A binder for this site has to grip nonpolar side chains, including leucine, phenylalanine, tyrosine and proline, that lie among arginines and an aspartate on short helices and loops. The chemical problem is to shield the greasy surfaces from water while leaving the charged groups either solvated or paired. The target is a YdaS family helix-turn-helix protein from Sphingomonas, possibly just one domain of it, and the binder is a helical miniprotein of 80 residues. All structures and binding changes here come from computation, and no experiment has checked them.

Target sequence: MDERHLLTALAAFDRALQIAGSQSALARICGCTPGAIYQPRKQGKPLSARFVLKVEAATGVSRHDLRPDFYPRAVEETLHDASVSEKTISVACNQAPLLPKAPADD

Starting binder sequence: SALDDVERAADALAEALREPGVPERRLYREKARLIRAILRAARALGRTSPEFIQRLLEFVVRYVRRKYGARLAKRLEDFL

Predicted structure:
């Protein structure tokens, strides 16, 4: 396991807590009990993946820092030659709508 | 298929979480495999937006809930 990713994630979690002001404030942002924030912090674990986008939206702390394993920077760049994110929209329009159970497969 | 690999990795993590006395290192190994399967599926489906990654996470949790029950799905969701 990449310890650099873990250290990045723990530091990002700390920054998000500081910006939110308290564990209770961050829990309200996430829609969870304070225990869901407190327990991972006490155990040295990163923010749970299910909260990452909510925390990014509320605090500005990047998803790539909060969970580098789920949101590696290279994944977005590798898919489309990093210089052109607008072409992603064109490709996405040609894809079947995302359904939780059965997206198109190759 | 890409989703078959995600389901297979979800099964492996769910079954590991269910086993009494499973080594913690094995749990992290199966978690890493599932995350990699999710990212591979996103690439294979041509969608790597953060919203789509979140939808794949939700798909996994619902799959585990249906197959293994709500308690194990909650444990898996919390572990991710």
């Amino acid at each position: 396991m990449d310890e650099r990713h873990l250290l990045t994630a723990l530091a990002a979690f700390d920054r998000a807590l500081q910006i939110a002001g308290s564990q209770s404030a961050l829990a309200r942002i996430c829609g969870c009990t304070p225990g869901a924030i407190y327990q991972p912090r006490k155990q040295g674990k990163p923010l749970s993946a299910r909260f990452v986008l909510k925390v990014e939206a509320a605090t500005g702390v990047s998803r790539h820092d909060l969970r580098p394993d789920f949101y590696p920077r290279a994944v977005e760049e590798t898919l489309h030659d990093a210089s052109v994110s607008e072409k992603t929209i064109s490709v996405a329009c040609n894809q079947a709508p995302l359904l939780p159970k059965a997206p198109a497969d190759d | 298929s890409a989703l078959d690999d995600v389901e297979r990795a979800a099964d492996a993590l769910a079954e590991a979480l269910r086993e009494p006395g499973v080594p913690e290192r094995r749990l992290y190994r199966e978690k890493a495999r599932l995350i990699r399967a999710i990212l591979r599926a996103a690439r294979a489906l041509g969608r790597t937006s953060p919203e789509f990654i979140q939808r794949l996470l939700e798909f996994v949790v619902r799959y585990v809930r249906r197959k293994y029950g709500a308690r194990l799905a909650k444990r898996l969701e919390d572990f991710l």

In the starting model, the binder's second helix lays Ile35 against the target's Asp69 and Phe70, Leu39 against Pro72, and Arg43 against Leu79. From the third helix, Pro50 meets the target's Leu53, Arg63 and Tyr71, Ile53 meets Tyr71, and Gln54 meets Leu53. On the fourth, Glu77 and Asp78 form salt bridges with the target's Arg50. The binder's Lys74 and Lys31 sit near like charges, the target's Arg50 and Arg67 respectively.

Each variant is compared with the incumbent, the best design up to that point, which is initially the starting sequence.

## Leu57 to valine

The binder's Leu57, on the third helix, rests against the target's Ala49 and Arg50. What happens when L57V shortens this side chain?

The edit is predicted to be harmless but no improvement, and the incumbent stays. The binder shifts, and Val57 touches the target's Phe70 in place of Ala49 and Arg50. The new nonpolar contact may roughly make up for those given up.

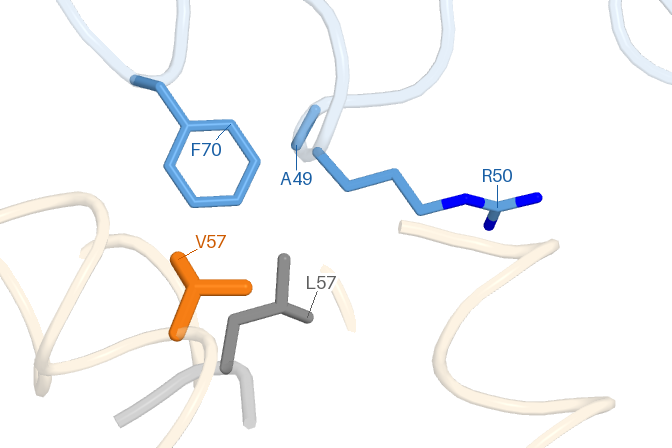
L57V is shown with the old side chain in gray, the new one in orange, and the target's Ala49, Arg50 and Phe70 in blue. Here and below, any dashes link polar atoms that lie close in one sampled model; the text follows the consensus of the predictions, so the two can differ.

## Leu80 to phenylalanine

Leu80 ends the binder chain, and its backbone forms a hydrogen bond with the target's Arg67. How does L80F, which supplies an aromatic ring, affect binding?

It is predicted to diminish binding sharply and is discarded. The variant cannot be placed on the target with confidence, so its contacts are unknown. Phenylalanine has the same backbone atoms as leucine, which suggests that the trouble lies in accommodating the larger, flatter side chain.

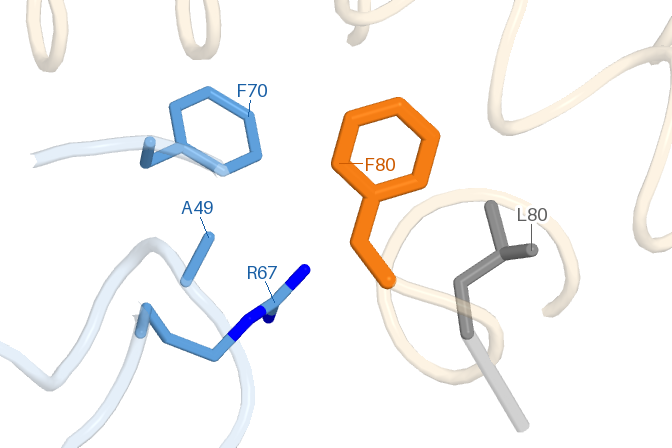
L80F appears with the target's Ala49, Arg67 and Phe70.

## Leu45 to tryptophan

On the second helix, the binder's Leu45 has no lasting contact with the target. What does the much bulkier side chain of L45W do?

Predicted binding hardly changes, so the edit is not kept. Although the pose moves, Trp45 finds no regular partner either. Extra nonpolar surface probably offers little unless the target covers it.

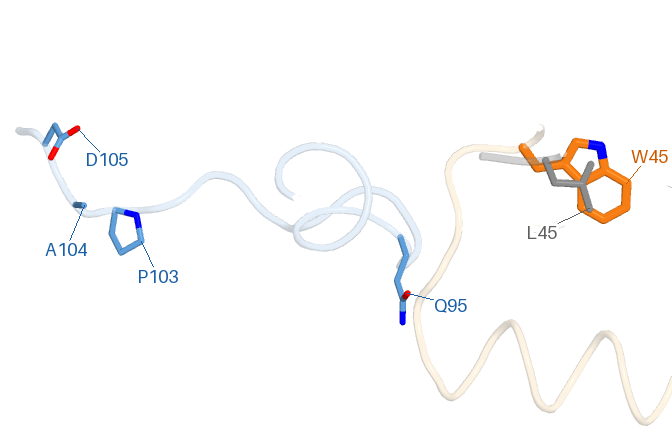
L45W is drawn with the target's Gln95, Pro103, Ala104 and Asp105.

## Leu80 to glutamate

L80E puts a negative side chain on the binder's terminal residue, whose backbone hydrogen-bonds to the target's Arg67. How does an acid fare near this arginine?

The edit is predicted to be very harmful, and Leu80 stays. No reliable binding arrangement emerges. Since phenylalanine also fares badly, the position may need both the shape and the nonpolar character of leucine. A nearby opposite charge does not guarantee a useful salt bridge.

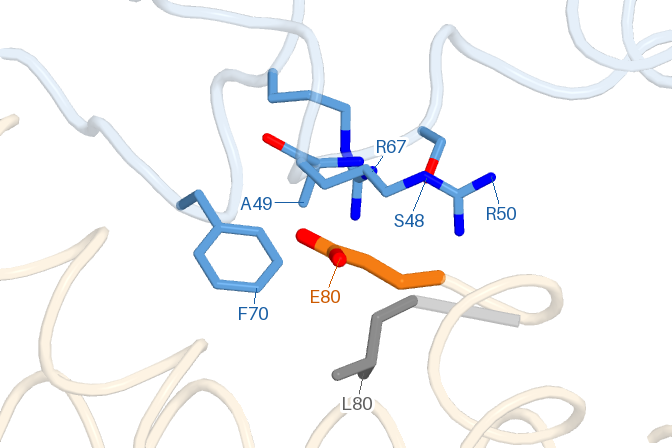
The L80E variant is overlaid on the earlier design's pose, with the target's Ser48, Ala49, Arg50, Arg67 and Phe70.

## Ala2 to glutamate

The binder's Ala2 begins the first helix and does not consistently touch the target. Does the charge added by A2E matter?

This edit is predicted to be harmless, with no gain that would displace the incumbent. The pose changes, but Glu2 has no stable target contact. Glutamate generally suits the start of a helix, yet any such benefit does not show in the predicted binding.

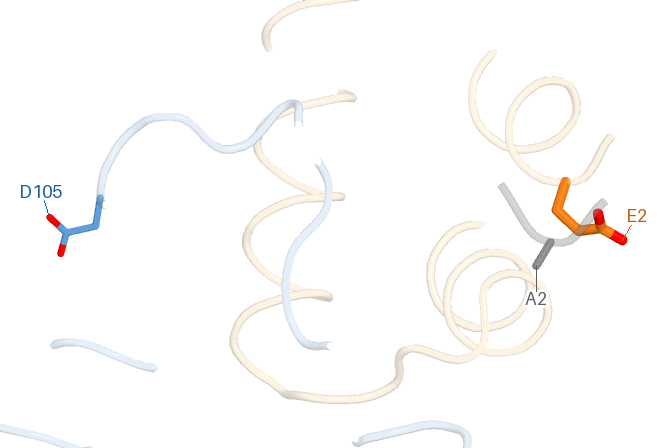
A2E is shown alongside the target's Asp105.

## Leu3 to methionine

Next along the first helix, the binder's Leu3 also lacks a regular target partner. What follows when L3M replaces its branched side chain with a flexible, unbranched one?

L3M is predicted to boost binding, and this variant becomes the incumbent. The binder settles differently, though Met3 makes no persistent target contact. The contacts do not explain the gain, which might come from altered packing within the binder.

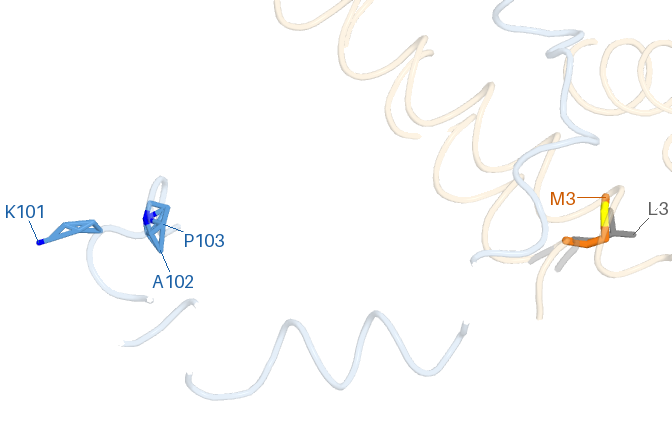
L3M appears with the target's Lys101, Ala102 and Pro103.

## Ile38 to threonine

Ile38, on the binder's second helix, only grazes the target's Phe70. I38T keeps a branch at the beta carbon but makes the side chain smaller and more polar. What is the effect?

A large loss of binding is predicted, and the edit is dropped. The model no longer gives a dependable pose. Ile38 may help hold the binder's helices together beside Phe70, where a hydroxyl would be a poor substitute for hydrocarbon. A light target contact need not mean that a residue is dispensable.

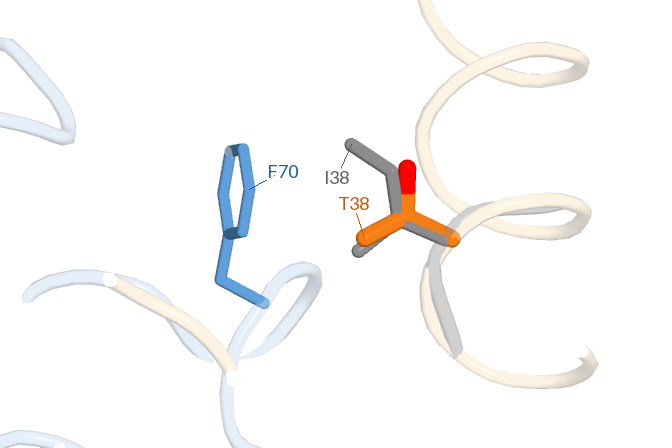
The I38T variant is superimposed on the earlier design's pose, with the target's Phe70.

## Tyr28 to tryptophan

Earlier in the same helix, the binder's Tyr28 brushes the target's Lys45. How does the larger ring system of Y28W fare?

It is predicted to diminish binding, so tyrosine remains. The pose shifts and Trp28 has no consistent contact with the target. The indole may fit this edge of the site less well, although the loss of so faint a contact is an uncertain explanation.

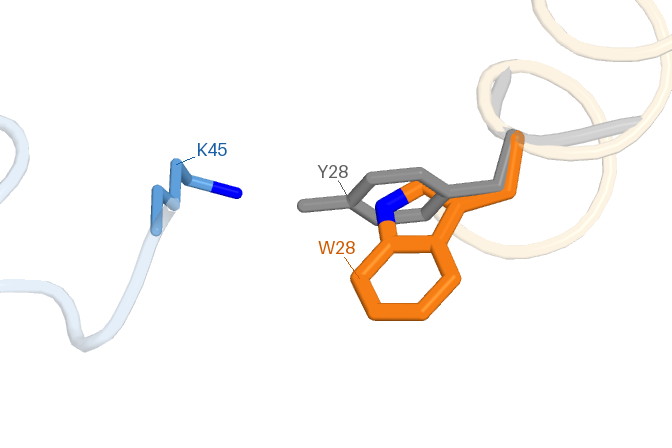
Y28W is shown with the target's Lys45, the old binder overlaid on the new pose.

## Leu57 to isoleucine

In the incumbent, which carries Met3, the binder's Leu57 lies against the target's Ala49, Arg50 and Phe70. L57I moves the side chain's branch without changing its size. Does that make a difference?

The edit is predicted to be helpful and joins L3M in the new incumbent. Ile57 keeps the contact with Phe70 while leaving Ala49 and Arg50, so a better design can touch fewer residues. Branching near the backbone may suit the fit against this ring. Valine shares that branch but gave no gain, perhaps because it is a carbon smaller, though it was also tried before Met3 was present.

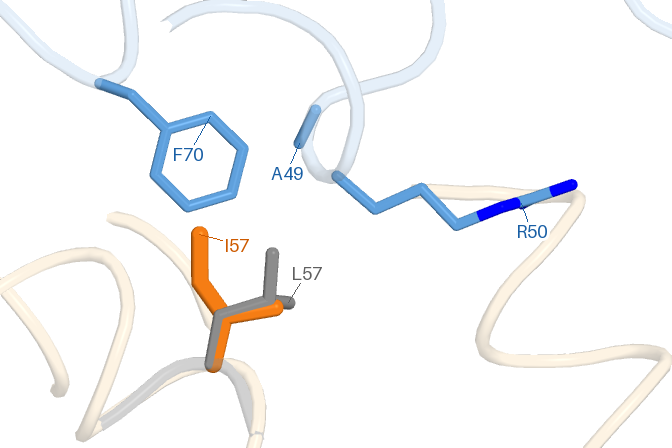
L57I is drawn with the target's Ala49, Arg50 and Phe70.

## Leu80 to glutamine

The binder's Leu80 still makes its backbone hydrogen bond to the target's Arg67. What comes of L80Q, whose side chain is polar but uncharged?

Glutamine is predicted to be severely harmful and is not adopted. The complex has no trustworthy pose. Negative charge alone therefore seems unlikely to explain the glutamate result, and the replacements together point to a need for an aliphatic side chain of about leucine's size.

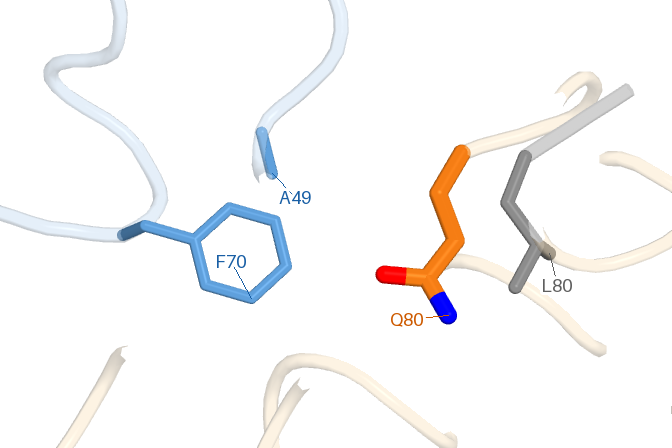
L80Q appears beside the target's Ala49 and Phe70.

## Tyr63 to phenylalanine

The binder's Tyr63, on the third helix, makes no sustained contact with the target. What happens when Y63F removes its hydroxyl?

The edit is predicted to boost binding greatly, and it is carried forward with L3M and L57I. Phe63 itself stays out of steady contact, but the pose adjusts and the binder's Leu80 now presses against the target's Phe70. The effect appears indirect: a less polar ring may let the binder's helices settle so that the terminal leucine reaches the target's ring.

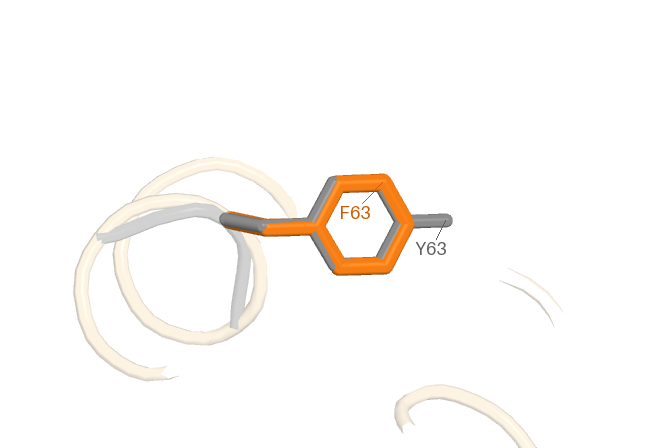
Y63F is shown with the old binder overlaid on the new pose and no target residue near enough to draw.

## Asp4 to arginine

Asp4, on the binder's first helix, has no regular partner on the target. How does reversing its charge with D4R affect the design?

The reversal is predicted to be harmless, and the incumbent is unchanged. The pose moves, with Arg4 also making no lasting target contact. This position probably faces water, where either charge is comfortable.

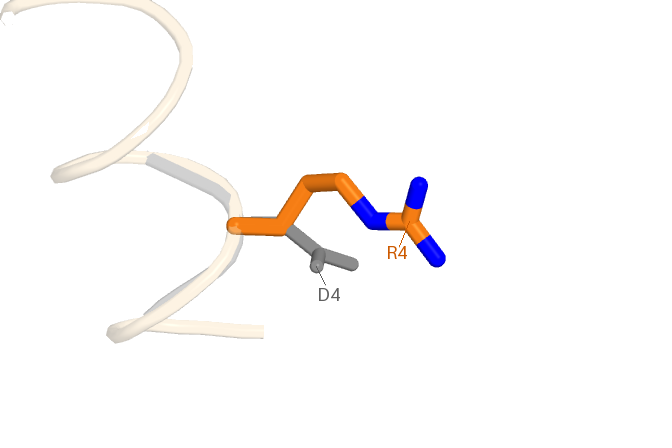
D4R is shown with the old binder superimposed on the new pose and no target residue within drawing range.

## Glu77 to isoleucine

Glu77, on the binder's fourth helix, lies against the target's Arg50, although the starting salt bridge between them is not seen in the incumbent. What does E77I do by replacing acid with hydrocarbon?

It is predicted to diminish binding substantially, and Glu77 is retained. Ile77 still touches Arg50 in a shifted pose, so contact alone is not enough. The carboxylate probably helps offset the positive charges of the target's Arg50 and the binder's Lys74 even without a direct bridge. Isoleucine may also suit the helix less well.

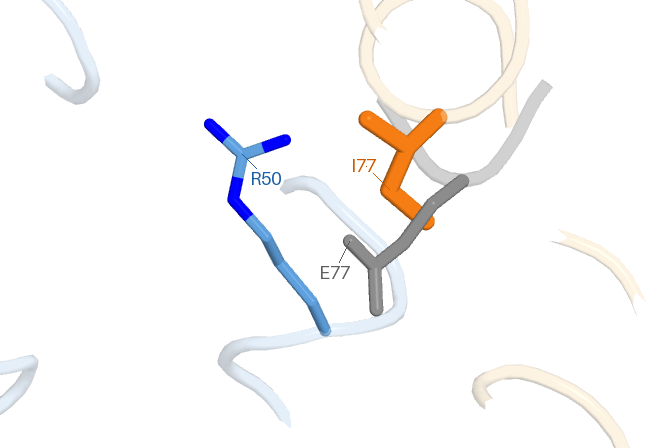
E77I is drawn with the target's Arg50.

## Thr48 to valine

The binder's Thr48 sits in the loop between the second and third helices, without a steady target contact. Does it matter when T48V swaps its hydroxyl for a methyl?

The predicted effect is neutral, and threonine stays. Val48 gains no consistent partner despite a change in pose. The two side chains have similar shapes, and the hydroxyl seems to contribute little to binding.

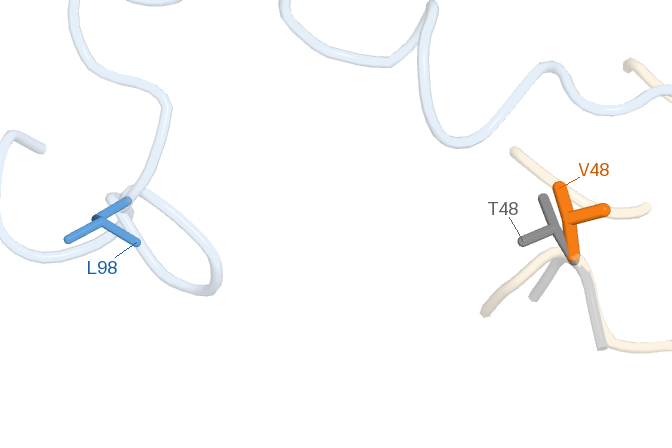
T48V appears with the target's Leu98.

## Gln54 to tyrosine

From the third helix, the binder's Gln54 leans on the target's Leu53. What results when Q54Y places an aromatic ring there?

Binding is predicted to stay about level, so the incumbent holds. The binder repositions, and Tyr54 reaches the target's Arg50 as well as Leu53. Rings can pack favorably against arginine, but here any benefit may be cancelled by the adjustment needed to fit one.

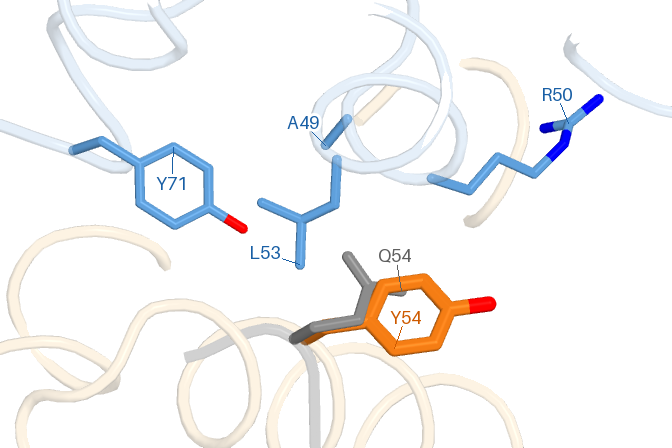
Q54Y is shown with the target's Ala49, Arg50, Leu53 and Tyr71.

## Ile57 to leucine

The binder's Ile57 rests on the target's Phe70. I57L restores the starting residue, now with both Met3 and Phe63 present. How does leucine perform in this setting?

The reversion is predicted to be strongly harmful, and Ile57 is kept. In the altered pose, Leu57 returns to the target's Ala49 and Arg50 and leaves Phe70, while the binder's Leu80 also loses its contact with that ring. This suggests that positions 57 and 80 work together, with isoleucine permitting an arrangement in which both reach Phe70.

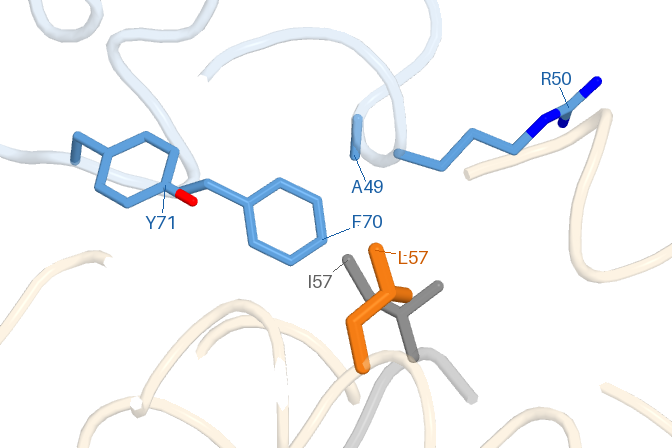
I57L is drawn with the target's Ala49, Arg50, Phe70 and Tyr71.

## Ala42 to asparagine

Ala42, on the binder's second helix, has no persistent target contact. What is the effect of the small polar amide introduced by A42N?

The edit is predicted to be harmless, but it brings no advantage and is left out. The pose shifts without giving Asn42 a regular partner. There appears to be room for the amide, with nothing on the target for it to engage.

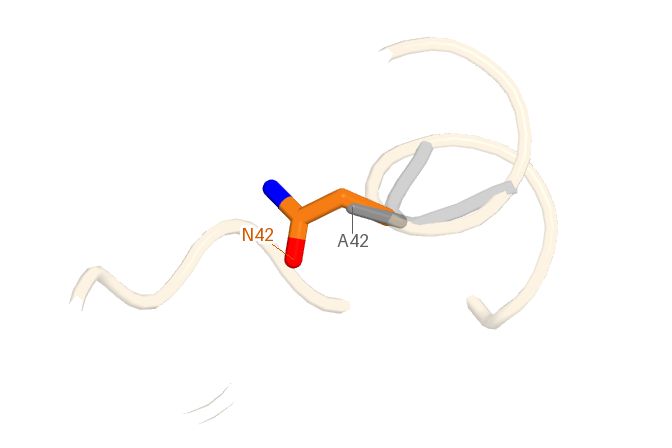
A42N is shown with the old binder overlaid on the new pose and no target residue close enough to include.

## What the target favors

The best design overall combines L3M, L57I and Y63F. It is predicted to bind far better than the starting design, and its interface is modelled with confidence.

Final binder sequence: SAMDDVERAADALAEALREPGVPERRLYREKARLIRAILRAARALGRTSPEFIQRLIEFVVRFVRRKYGARLAKRLEDFL

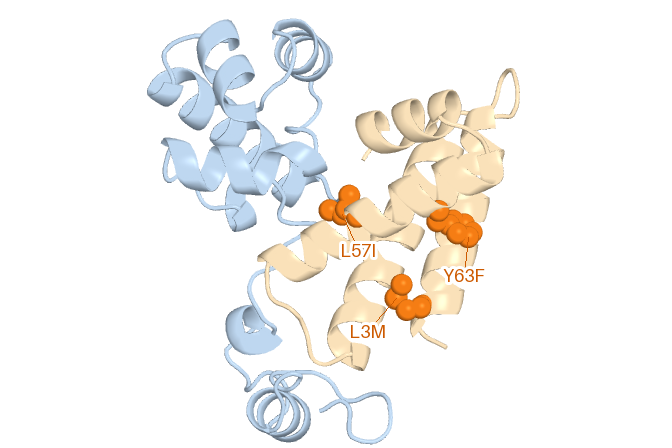
The whole final complex shows the target in pale blue, the binder in pale orange, and the side chains that differ from the start as orange spheres.

The predictions favor aliphatic side chains fitted closely around the target's Phe70. The binder's Ile35, Ile57 and Leu80 all meet this ring, and Ile38 nearby does much better than threonine. Position 57 prefers isoleucine to leucine, while position 80 prefers leucine, with its backbone bonded to the target's Arg67. The binder's Leu39 on the target's Pro72, and its Pro50 and Ile53 on Tyr71, extend the nonpolar surface, though these positions were never varied. Over the target's Leu53, binder position 54 accepts glutamine or tyrosine.

Beside the target's Arg50, the predictions favor an acid at binder position 77, next to the salt bridge made by Asp78. Away from direct contact they favor Met3 and Phe63, probably through effects on the binder's own packing. They offer no reward for the other edits tried outside the interface, and they argue against tryptophan at position 28, threonine at 38, isoleucine at 77, and an aromatic, acidic or amide side chain at 80.